Client: The target is a barnase inhibitor from Actinomycetes, with this sequence: MIQRASGQTATQIAEQATARGAHPHVLDGQKVRTRQQFYAAIATALDFPEYFGKNLDALHDLLTDLDWLPGGDHVLIWSGHKALRGAEPDSYAALCEVLSDAADYTEHGRSFSVVLTEK

The starting minibinder is: SLFFPRREVSVEEGIRILRELFRYLREKALRGEPISREEAISYLYWRKRFRKYFSKEEQNELVALKLYLRRRFGPEFREIVERAR

Here is the predicted structure of the unmutated complex.
């Protein structure tokens, strides 16, 4: 499930995540207008391993794993997400579906969640 | 069925095990043959540890088999992934 944080900045959301012991990861989406740009941005935000295959299935696989990151809860904070929604709406829909599906997975000691913000 | 007990192995042996498991299970998938929970767990265990030594093209094939298993097992797949840790 993807949460929307109307009126909050990525910084505010990250501070809240840190305060509750989670690990925030900010994806600045202001200049992300293609699916390929999204793969690069999320790989940076979540420190994806070099072998990331840059497709929807590979993305889901890594998001349900996260073993290269510390244990605990991981929060992806996607700011400026409407840039992709406006430029490539089918890609935006497909990526959001993968993110939502991956966020439903909870492994022992790790979780993944997504927060969207307009800022 | 093909069985590889969980143990510390060399990089070369881990790659061989993962290739053997992949080829075996891919063939079962192509023939529509049942894949057991133990076979799926074994595949995911070795894949997690040795997929980094495979080319990007090969890793896409490894992912496709994982997704096939996810579809085949449905709600049970989360437990299979957890047991493969």
């Amino acid at each position: 499930m993807i949460q929307r944080a109307s009126g909050q900045t990525a910084t505010q959301i990250a501070e809240q995540a840190t305060a509750r012991g989670a690990h925030p990861h900010v994806l600045d989406g202001q200049k992300v207008r293609t699916r390929q740009q999204f793969y690069a941005a999320i790989a940076t935000a979540l420190d994806f391993p070099e072998y990331f295959g840059k497709n929807l299935d590979a993305l889901h696989d890594l998001l349900t794993d996260l073993d290269w990151l510390p244990g605990g809860d991981h929060v992806l904070i996607w700011s400026g997400h409407k840039a992709l929604r406006g430029a490539e709406p089918d890609s935006y829909a497909a990526l959001c579906e993968v993110l939502s599906d991956a966020a439903d997975y909870t492994e022992h000691g790790r979780s993944f969640s997504v927060v969207l913000t307009e800022k | 069925s093909l069985f590889f007990p969980r143990r510390e192995v060399s990089v070369e042996e881990g790659i061989r095990i993962l290739r053997e498991l992949f080829r075996y299970l891919r063939e079962k998938a192509l023939r529509g043959e049942p894949i057991s929970r133990e076979e799926a767990i074994s595949y995911l265990y070795w894949r997690k540890r040795f997929r980094k030594y495979f080319s990007k093209e090969e890793q896409n094939e490894l992912v496709a088999l994982k997704l096939y298993l996810r579809r085949r097992f449905g709600p049970e797949f989360r437990e299979i992934v957890e047991r493969a840790r």

Consultant: All structures and outcomes discussed here are predictions from a structural model, plausible but unverified by measurement.

Client: My claim for the first step is that the N60Y variant and the starting design bind the target about equally. True or false?

Consultant: False; the variant is predicted to bind worse. The binder's Asn60, in helix 3, only grazes the target's Gly53 and Asn55. With tyrosine there, the complex cannot be modelled reliably, perhaps because the ring is too bulky for this edge. The starting design remains the baseline, the design each mutation is made on and compared with.

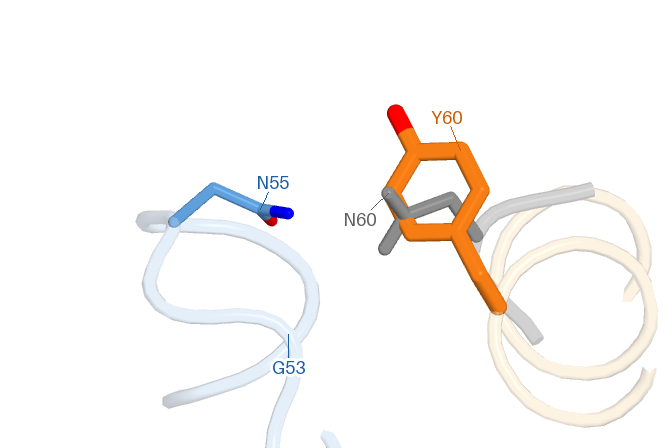
N60Y near the target's Gly53 and Asn55, with the old side chain gray, the new one orange and target residues blue. Throughout, dashed lines are the polar contacts of just the one model drawn; the text counts only contacts that most of the models share.

Client: Does K48H make the binder stick better?

Consultant: No, predicted binding gets worse. Lys48, in the binder's helix 2, forms salt bridges with the target's Asp65 and Asp67. Histidine is shorter and mostly uncharged, so it probably cannot replace them, and the variant's placement is uncertain.

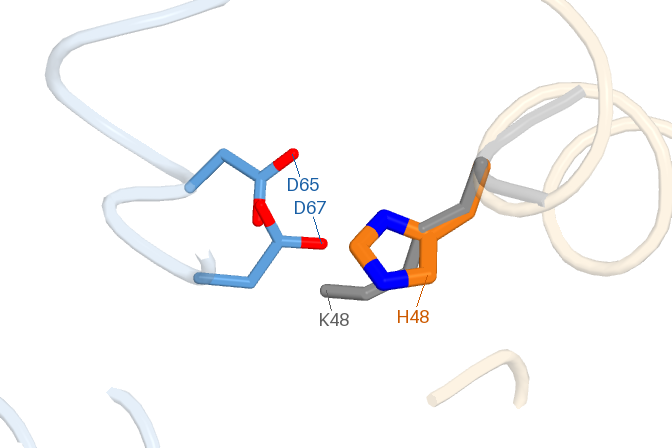
K48H laid onto the earlier design's pose, with the target's Asp65 and Asp67.

Client: Does K66F give the target a stronger partner than the baseline?

Consultant: No, a weaker one is expected. The binder's Lys66, in helix 3, pairs with the target's Asp61. Phenylalanine offers that carboxylate neither a charge nor a hydrogen bond donor, which may be why no dependable binding mode emerges.

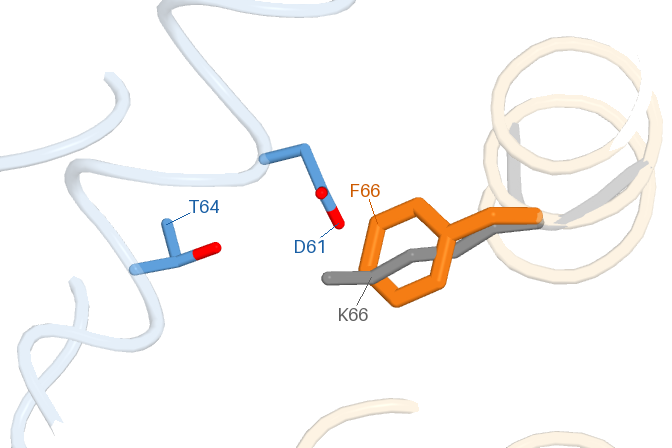
K66F laid onto the earlier design's pose, with the target's Asp61 and Thr64.

Client: Characterise the effect of R47Y on binding.

Consultant: Unfavourable: modelled binding suffers. The binder's Arg47 reaches from helix 2 to make its own salt bridge with the target's Asp61. The tyrosine variant has no clear position on the target, and the missing positive charge is a likely cause.

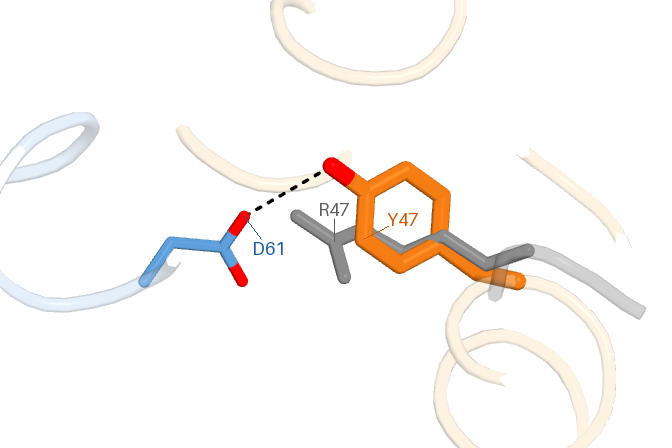
R47Y beside the target's Asp61.

Client: True or false: K56L would cost the binder some of its binding.

Consultant: True, a loss is predicted. The binder's Lys56, in helix 3, lies near the target's Lys54, so leucine might seem to relieve a repulsion. Yet the variant cannot be placed with any certainty, and the contacts don't explain why.

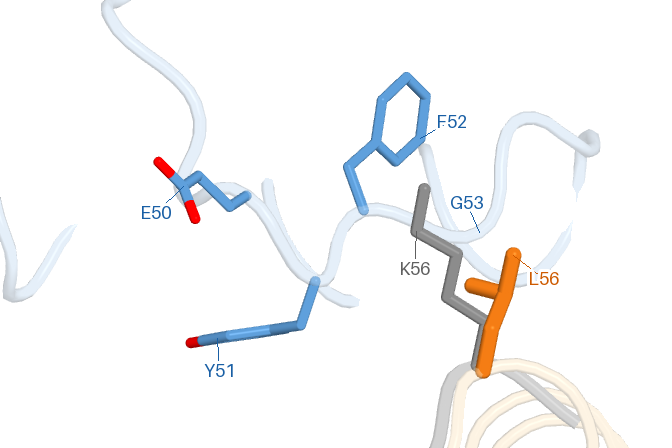
K56L with the target's Glu50, Tyr51, Phe52 and Gly53.

Client: I claim that the L67M variant and the baseline bind about equally. Is that true?

Consultant: No; the variant is predicted to bind far better. Leucine and methionine at this helix 3 position both rest against the target's Asp57. Elsewhere, the binder's Lys66 gains a hydrogen bond to the target's Thr64, while its Arg70 loses one to the target's His60. Unbranched, flexible methionine may let the helix settle more comfortably, though the contacts hardly account for so large a gain. L67M joins the baseline.

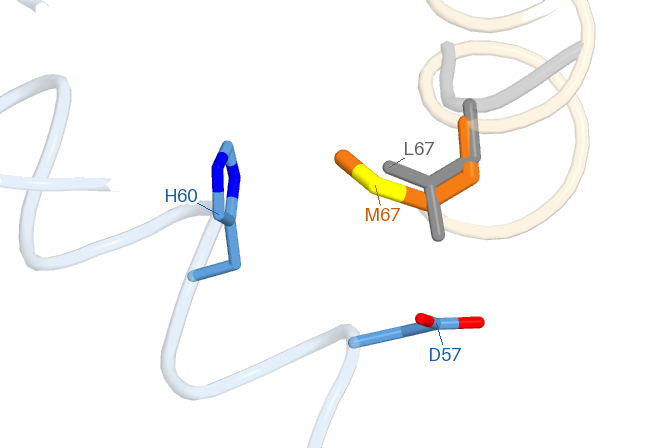
L67M with the target's Asp57 and His60.

Client: In your view, does E82R help the binder hold on to the target?

Consultant: Yes, it improves predicted binding. In the current baseline, Glu82 in the binder's helix 4 has no consistent partner. Arginine just brushes the target's Glu107, and the binder's neighbouring Val81 comes to lie against the target's Tyr105. Trading a negative charge for a positive one near an acidic surface plausibly helps even without a firm salt bridge. E82R is carried forward.

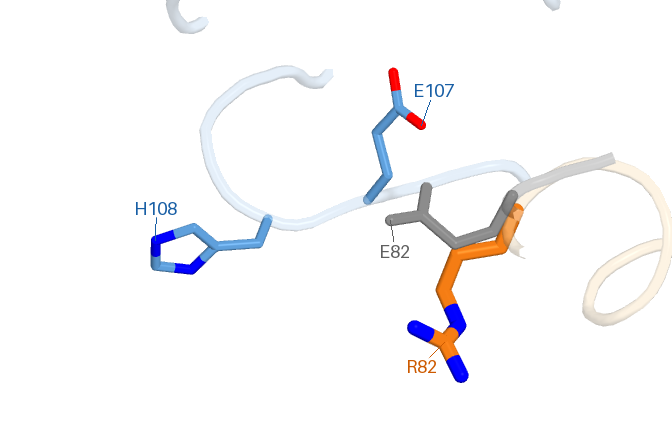
E82R near the target's Glu107 and His108.

Client: Would R51M make a stronger partner for the target?

Consultant: No, probably a weaker one, though this prediction carries some doubt. The binder's Arg51, in helix 2, lies against the target's Tyr51, hydrogen bonds to it, and forms salt bridges with the target's Asp61 and Asp65. Methionine keeps much of the length but none of the charge, and makes only glancing contact with Tyr51 and Asp61. The baseline keeps arginine.

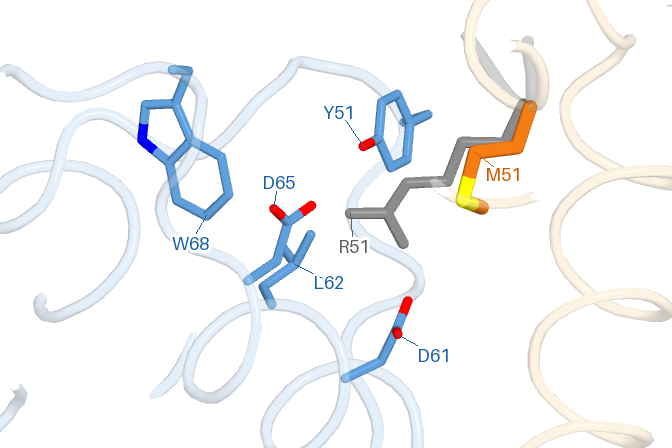
R51M among the target's Tyr51, Asp61, Leu62, Asp65 and Trp68.

Client: How would you characterise R51Y, at the same position?

Consultant: Strongly unfavourable in the prediction. The new ring does sit against the target's Tyr51, but the hydrogen bond and salt bridges are gone, and the binder's Val63 loses contact with the target's Asp61. Both replacements suggest that nonpolar contact cannot stand in for arginine's charged tip, and a rigid ring may also disturb the nearby fit.

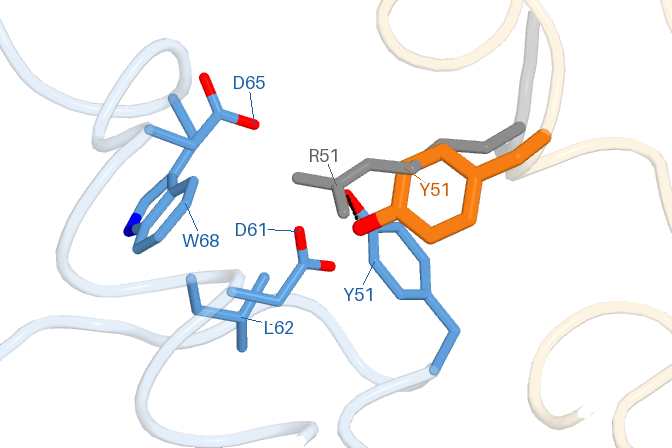
R51Y among the target's Tyr51, Asp61, Leu62, Asp65 and Trp68.

Client: True or false: F77Y would sacrifice some binding.

Consultant: True, and the computed loss is large. The binder's Phe77, in helix 4, nestles against the target's Tyr105. Tyrosine keeps only a faint contact there, and the binder's Lys66 loses its hydrogen bond to the target's Thr64. The site seems to have little tolerance for an added polar hydroxyl.

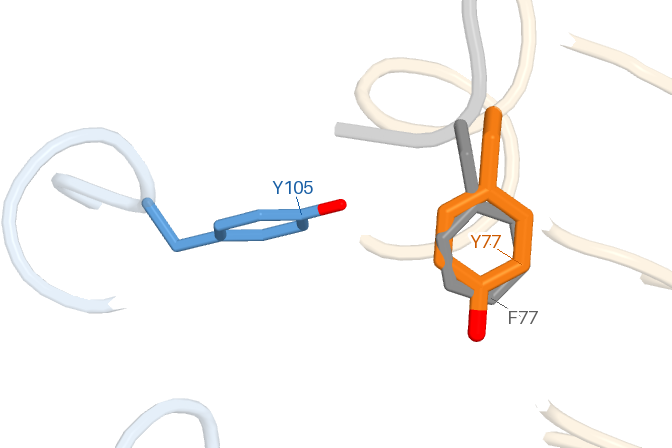
F77Y beside the target's Tyr105.

Client: My claim is that the V63I variant and the baseline bind about equally. True or false?

Consultant: True, they are predicted to be about equal. The binder's Val63, in helix 3, sits against the target's Asp57 and Asp61. Isoleucine keeps those contacts and also reaches the target's Ala58. The extra carbon apparently fits without adding much, so the baseline retains valine.

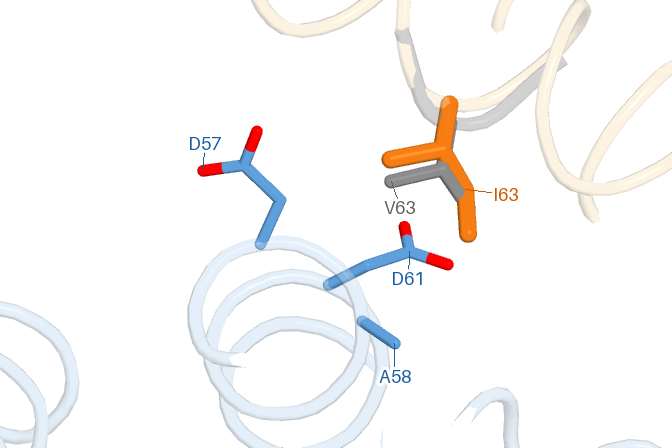
V63I with the target's Asp57, Ala58 and Asp61.

Client: Does V63Y make the binder stick better?

Consultant: No, it makes modelled binding far worse. Valine fits against the target's Asp57 and Asp61, but the tyrosine variant yields no trustworthy arrangement. Since isoleucine is tolerated, I infer that there is room for a small branched side chain but not for a large ring.

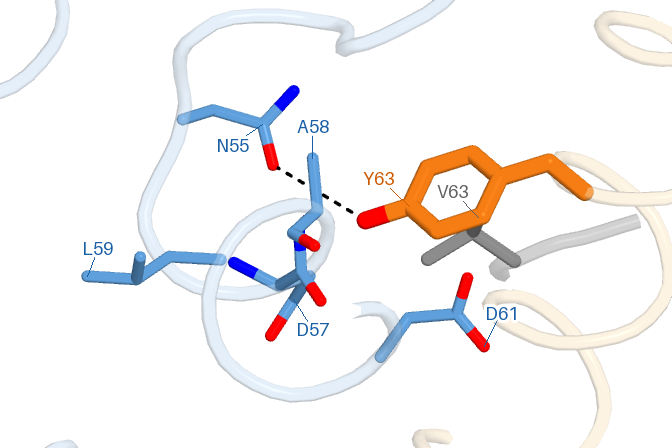
V63Y among the target's Asn55, Asp57, Ala58, Leu59 and Asp61.

Client: Could R47L give the target a stronger partner?

Consultant: No, a far weaker one is predicted. Arginine's salt bridge to the target's Asp61 disappears, and leucine finds no lasting contact. The binder's Arg51 also lets go of the target's Asp65, and its Lys66 of the target's Thr64. A new hydrogen bond from the binder's Asn60 to the target's Asn55 does not compensate. As with tyrosine here, removing the charge appears to unsettle the interface.

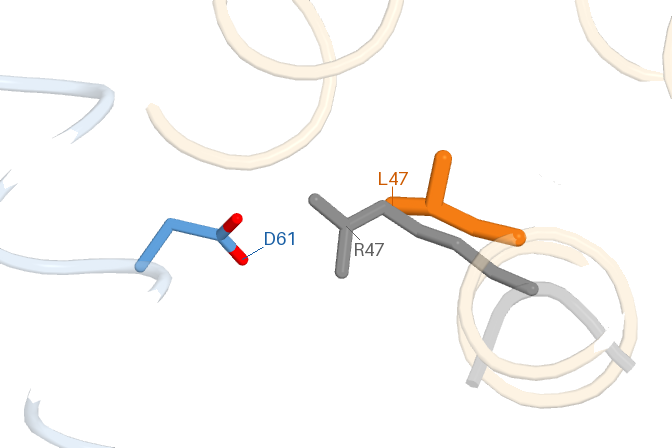
R47L beside the target's Asp61.

Client: Characterise what F77K does to binding.

Consultant: Very unfavourable: predicted binding falls sharply. Lysine replaces the ring that lies against the target's Tyr105, and the way the variant would dock becomes unclear. Together with F77Y, this suggests a spot that needs a nonpolar side chain, however acidic the rest of the surface is.

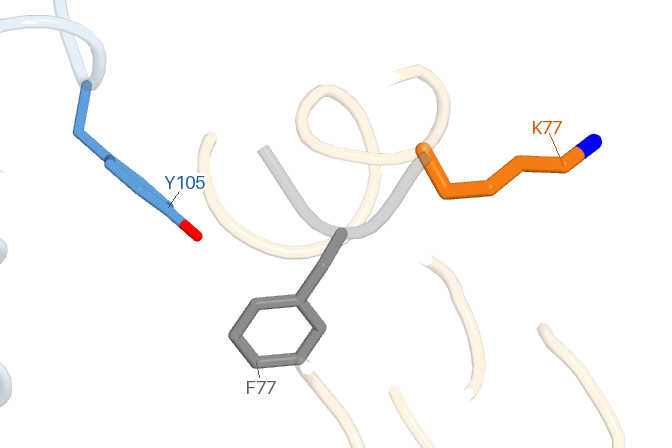
F77K laid onto the earlier design's pose, with the target's Tyr105.

Client: True or false: M67L would cost the binder some binding.

Consultant: True, a great deal in the prediction. Either side chain touches the target's Asp57, so the contacts don't explain the gap. Still, the reversal shows that the modelled preference for methionine holds with the binder's Arg82 in place.

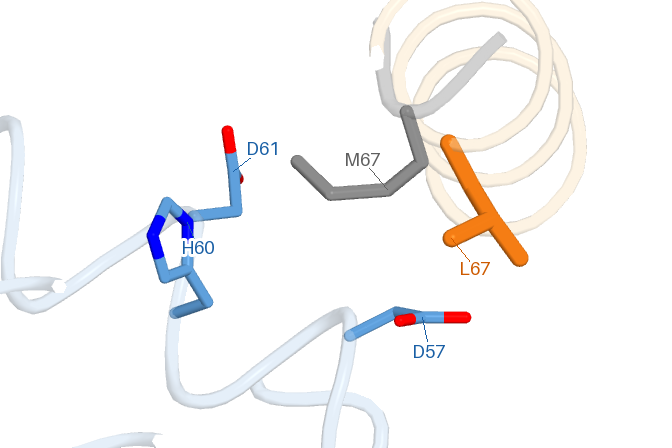
M67L with the target's Asp57, His60 and Asp61.

Client: I claim that the K66A variant binds about as well as the baseline. True or false?

Consultant: False; it is expected to bind far worse. The binder's Lys66 supplies a salt bridge to the target's Asp61 and a hydrogen bond to its Thr64, whereas alanine scarcely reaches Asp61. The binder's Arg71 picks up a salt bridge with the target's Asp57, but that is not enough. Small alanine and bulky phenylalanine both fare poorly, pointing to lysine's charged amine as the useful feature.

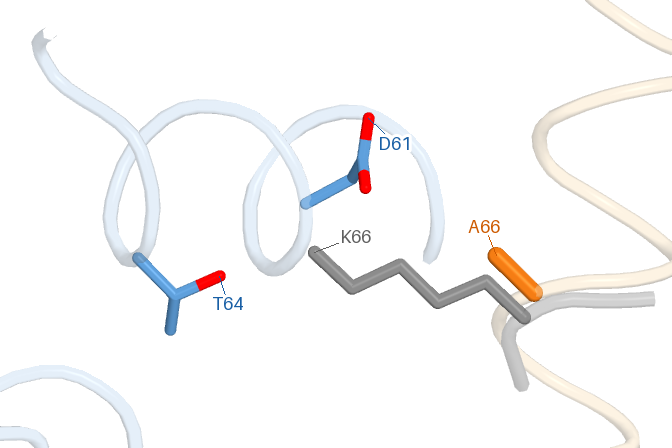
K66A with the target's Asp61 and Thr64.

Client: Does V81W make the binder grip the target better?

Consultant: Yes, computed binding improves. Val81, in the binder's helix 4, touches only the target's Tyr105. Tryptophan spreads across the target's Thr64, Tyr105, Thr106 and Glu107, and hydrogen bonds to the Thr64 backbone. The binder's Arg71 gains a salt bridge to the target's Asp57, while its Lys48 gives one up to the target's Asp65. The indole likely suits this patch by combining a broad face with an NH donor. V81W enters the baseline.

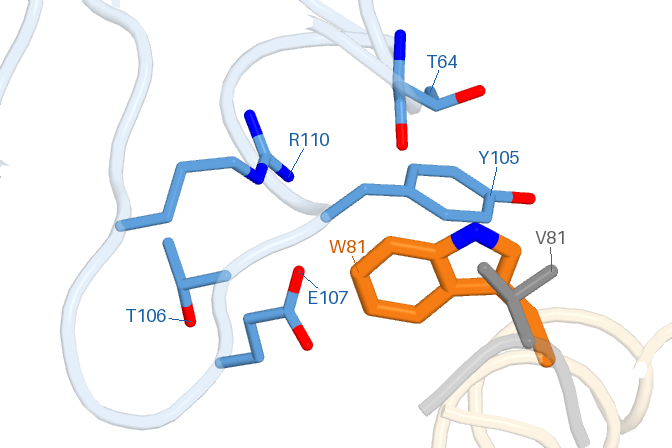
V81W among the target's Thr64, Tyr105, Thr106, Glu107 and Arg110.

Client: On this baseline, does N60Y give the target a stronger partner?

Consultant: No, the model predicts a much weaker one. Asparagine skims the target's Tyr51 and Gly53, and tyrosine adds only a light touch on its Phe52. The binder's helix 2 changes its salt bridges: Arg47 gains the target's Asp65, Arg51 gains its Asp67, and Lys48 trades Asp67 for its Glu107. That reshuffling suggests the ring shifts the binder without finding a good site itself.

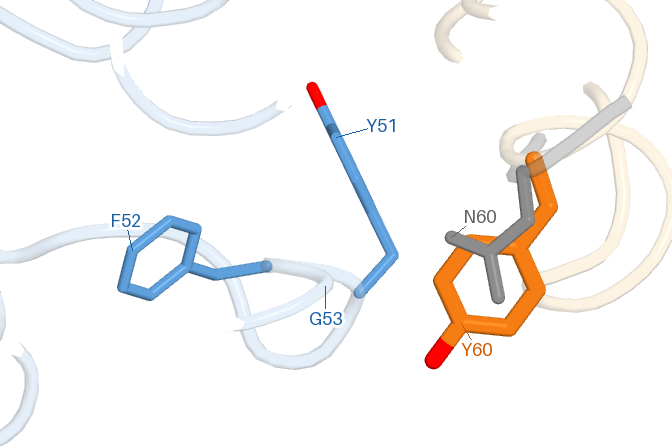
N60Y near the target's Tyr51, Phe52 and Gly53.

Client: How would you describe the effect of M67W?

Consultant: Highly unfavourable for predicted binding. The binder's Met67 now rests against the target's Asp57 and Asp61, and with tryptophan no credible complex emerges. Leucine is also much worse here, so a slender, flexible chain seems to matter more than hydrophobic bulk.

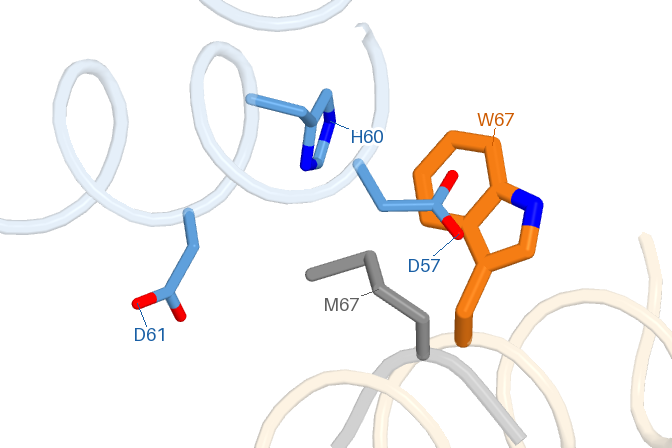
M67W with the target's Asp57, His60 and Asp61.

Client: Which design is best overall?

Consultant: The L67M/V81W/E82R design, which has a confidently modelled interface and is predicted to bind far better than the start. Its sequence is: SLFFPRREVSVEEGIRILRELFRYLREKALRGEPISREEAISYLYWRKRFRKYFSKEEQNELVALKMYLRRRFGPEFREIWRRAR

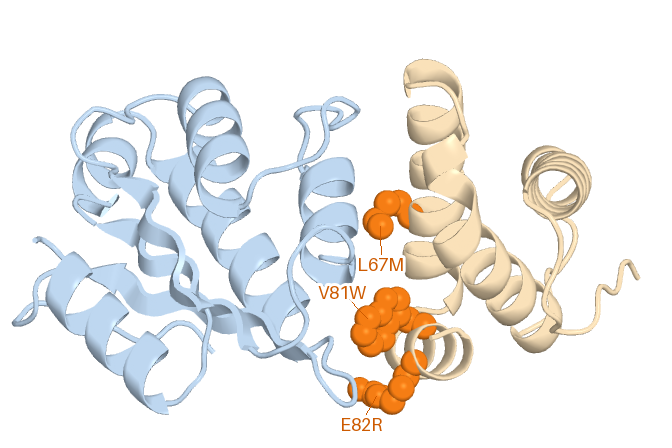
The whole final complex, with the target pale blue, the binder pale orange and the side chains that differ from the start as orange spheres.

Client: What does this target want from a binder?

Consultant: The predictions favour long, positive side chains facing its acidic surface. The binder's Arg47, Arg51 and Lys66 converge on the target's Asp61, with Arg51 also engaging Tyr51 and Asp65, and Lys66 reaching Thr64. The binder's Lys48 pairs with the target's Asp67, and its Lys56 ends up paired with the target's Glu50. Arginine is preferred to glutamate at binder position 82, where it finally hydrogen bonds to the target's Thr106 backbone. The binder's Arg70, Arg71, Arg78 and Arg85 add further salt bridges, though no step tests them.

Among those charges, the predictions favour carefully sized nonpolar residues on the binder: valine or isoleucine at 63 and methionine at 67, over the target's Asp57 and Asp61, then phenylalanine at 77 and tryptophan at 81, against the target's Tyr105. They disfavour removing the positive charge at binder positions 47, 48, 51, 56 or 66, adding polarity at 77, returning to leucine at 67, and placing large rings at 60, 63 or 67. An added ring pays off only at 81, where it finds both a broad surface and a hydrogen bond partner.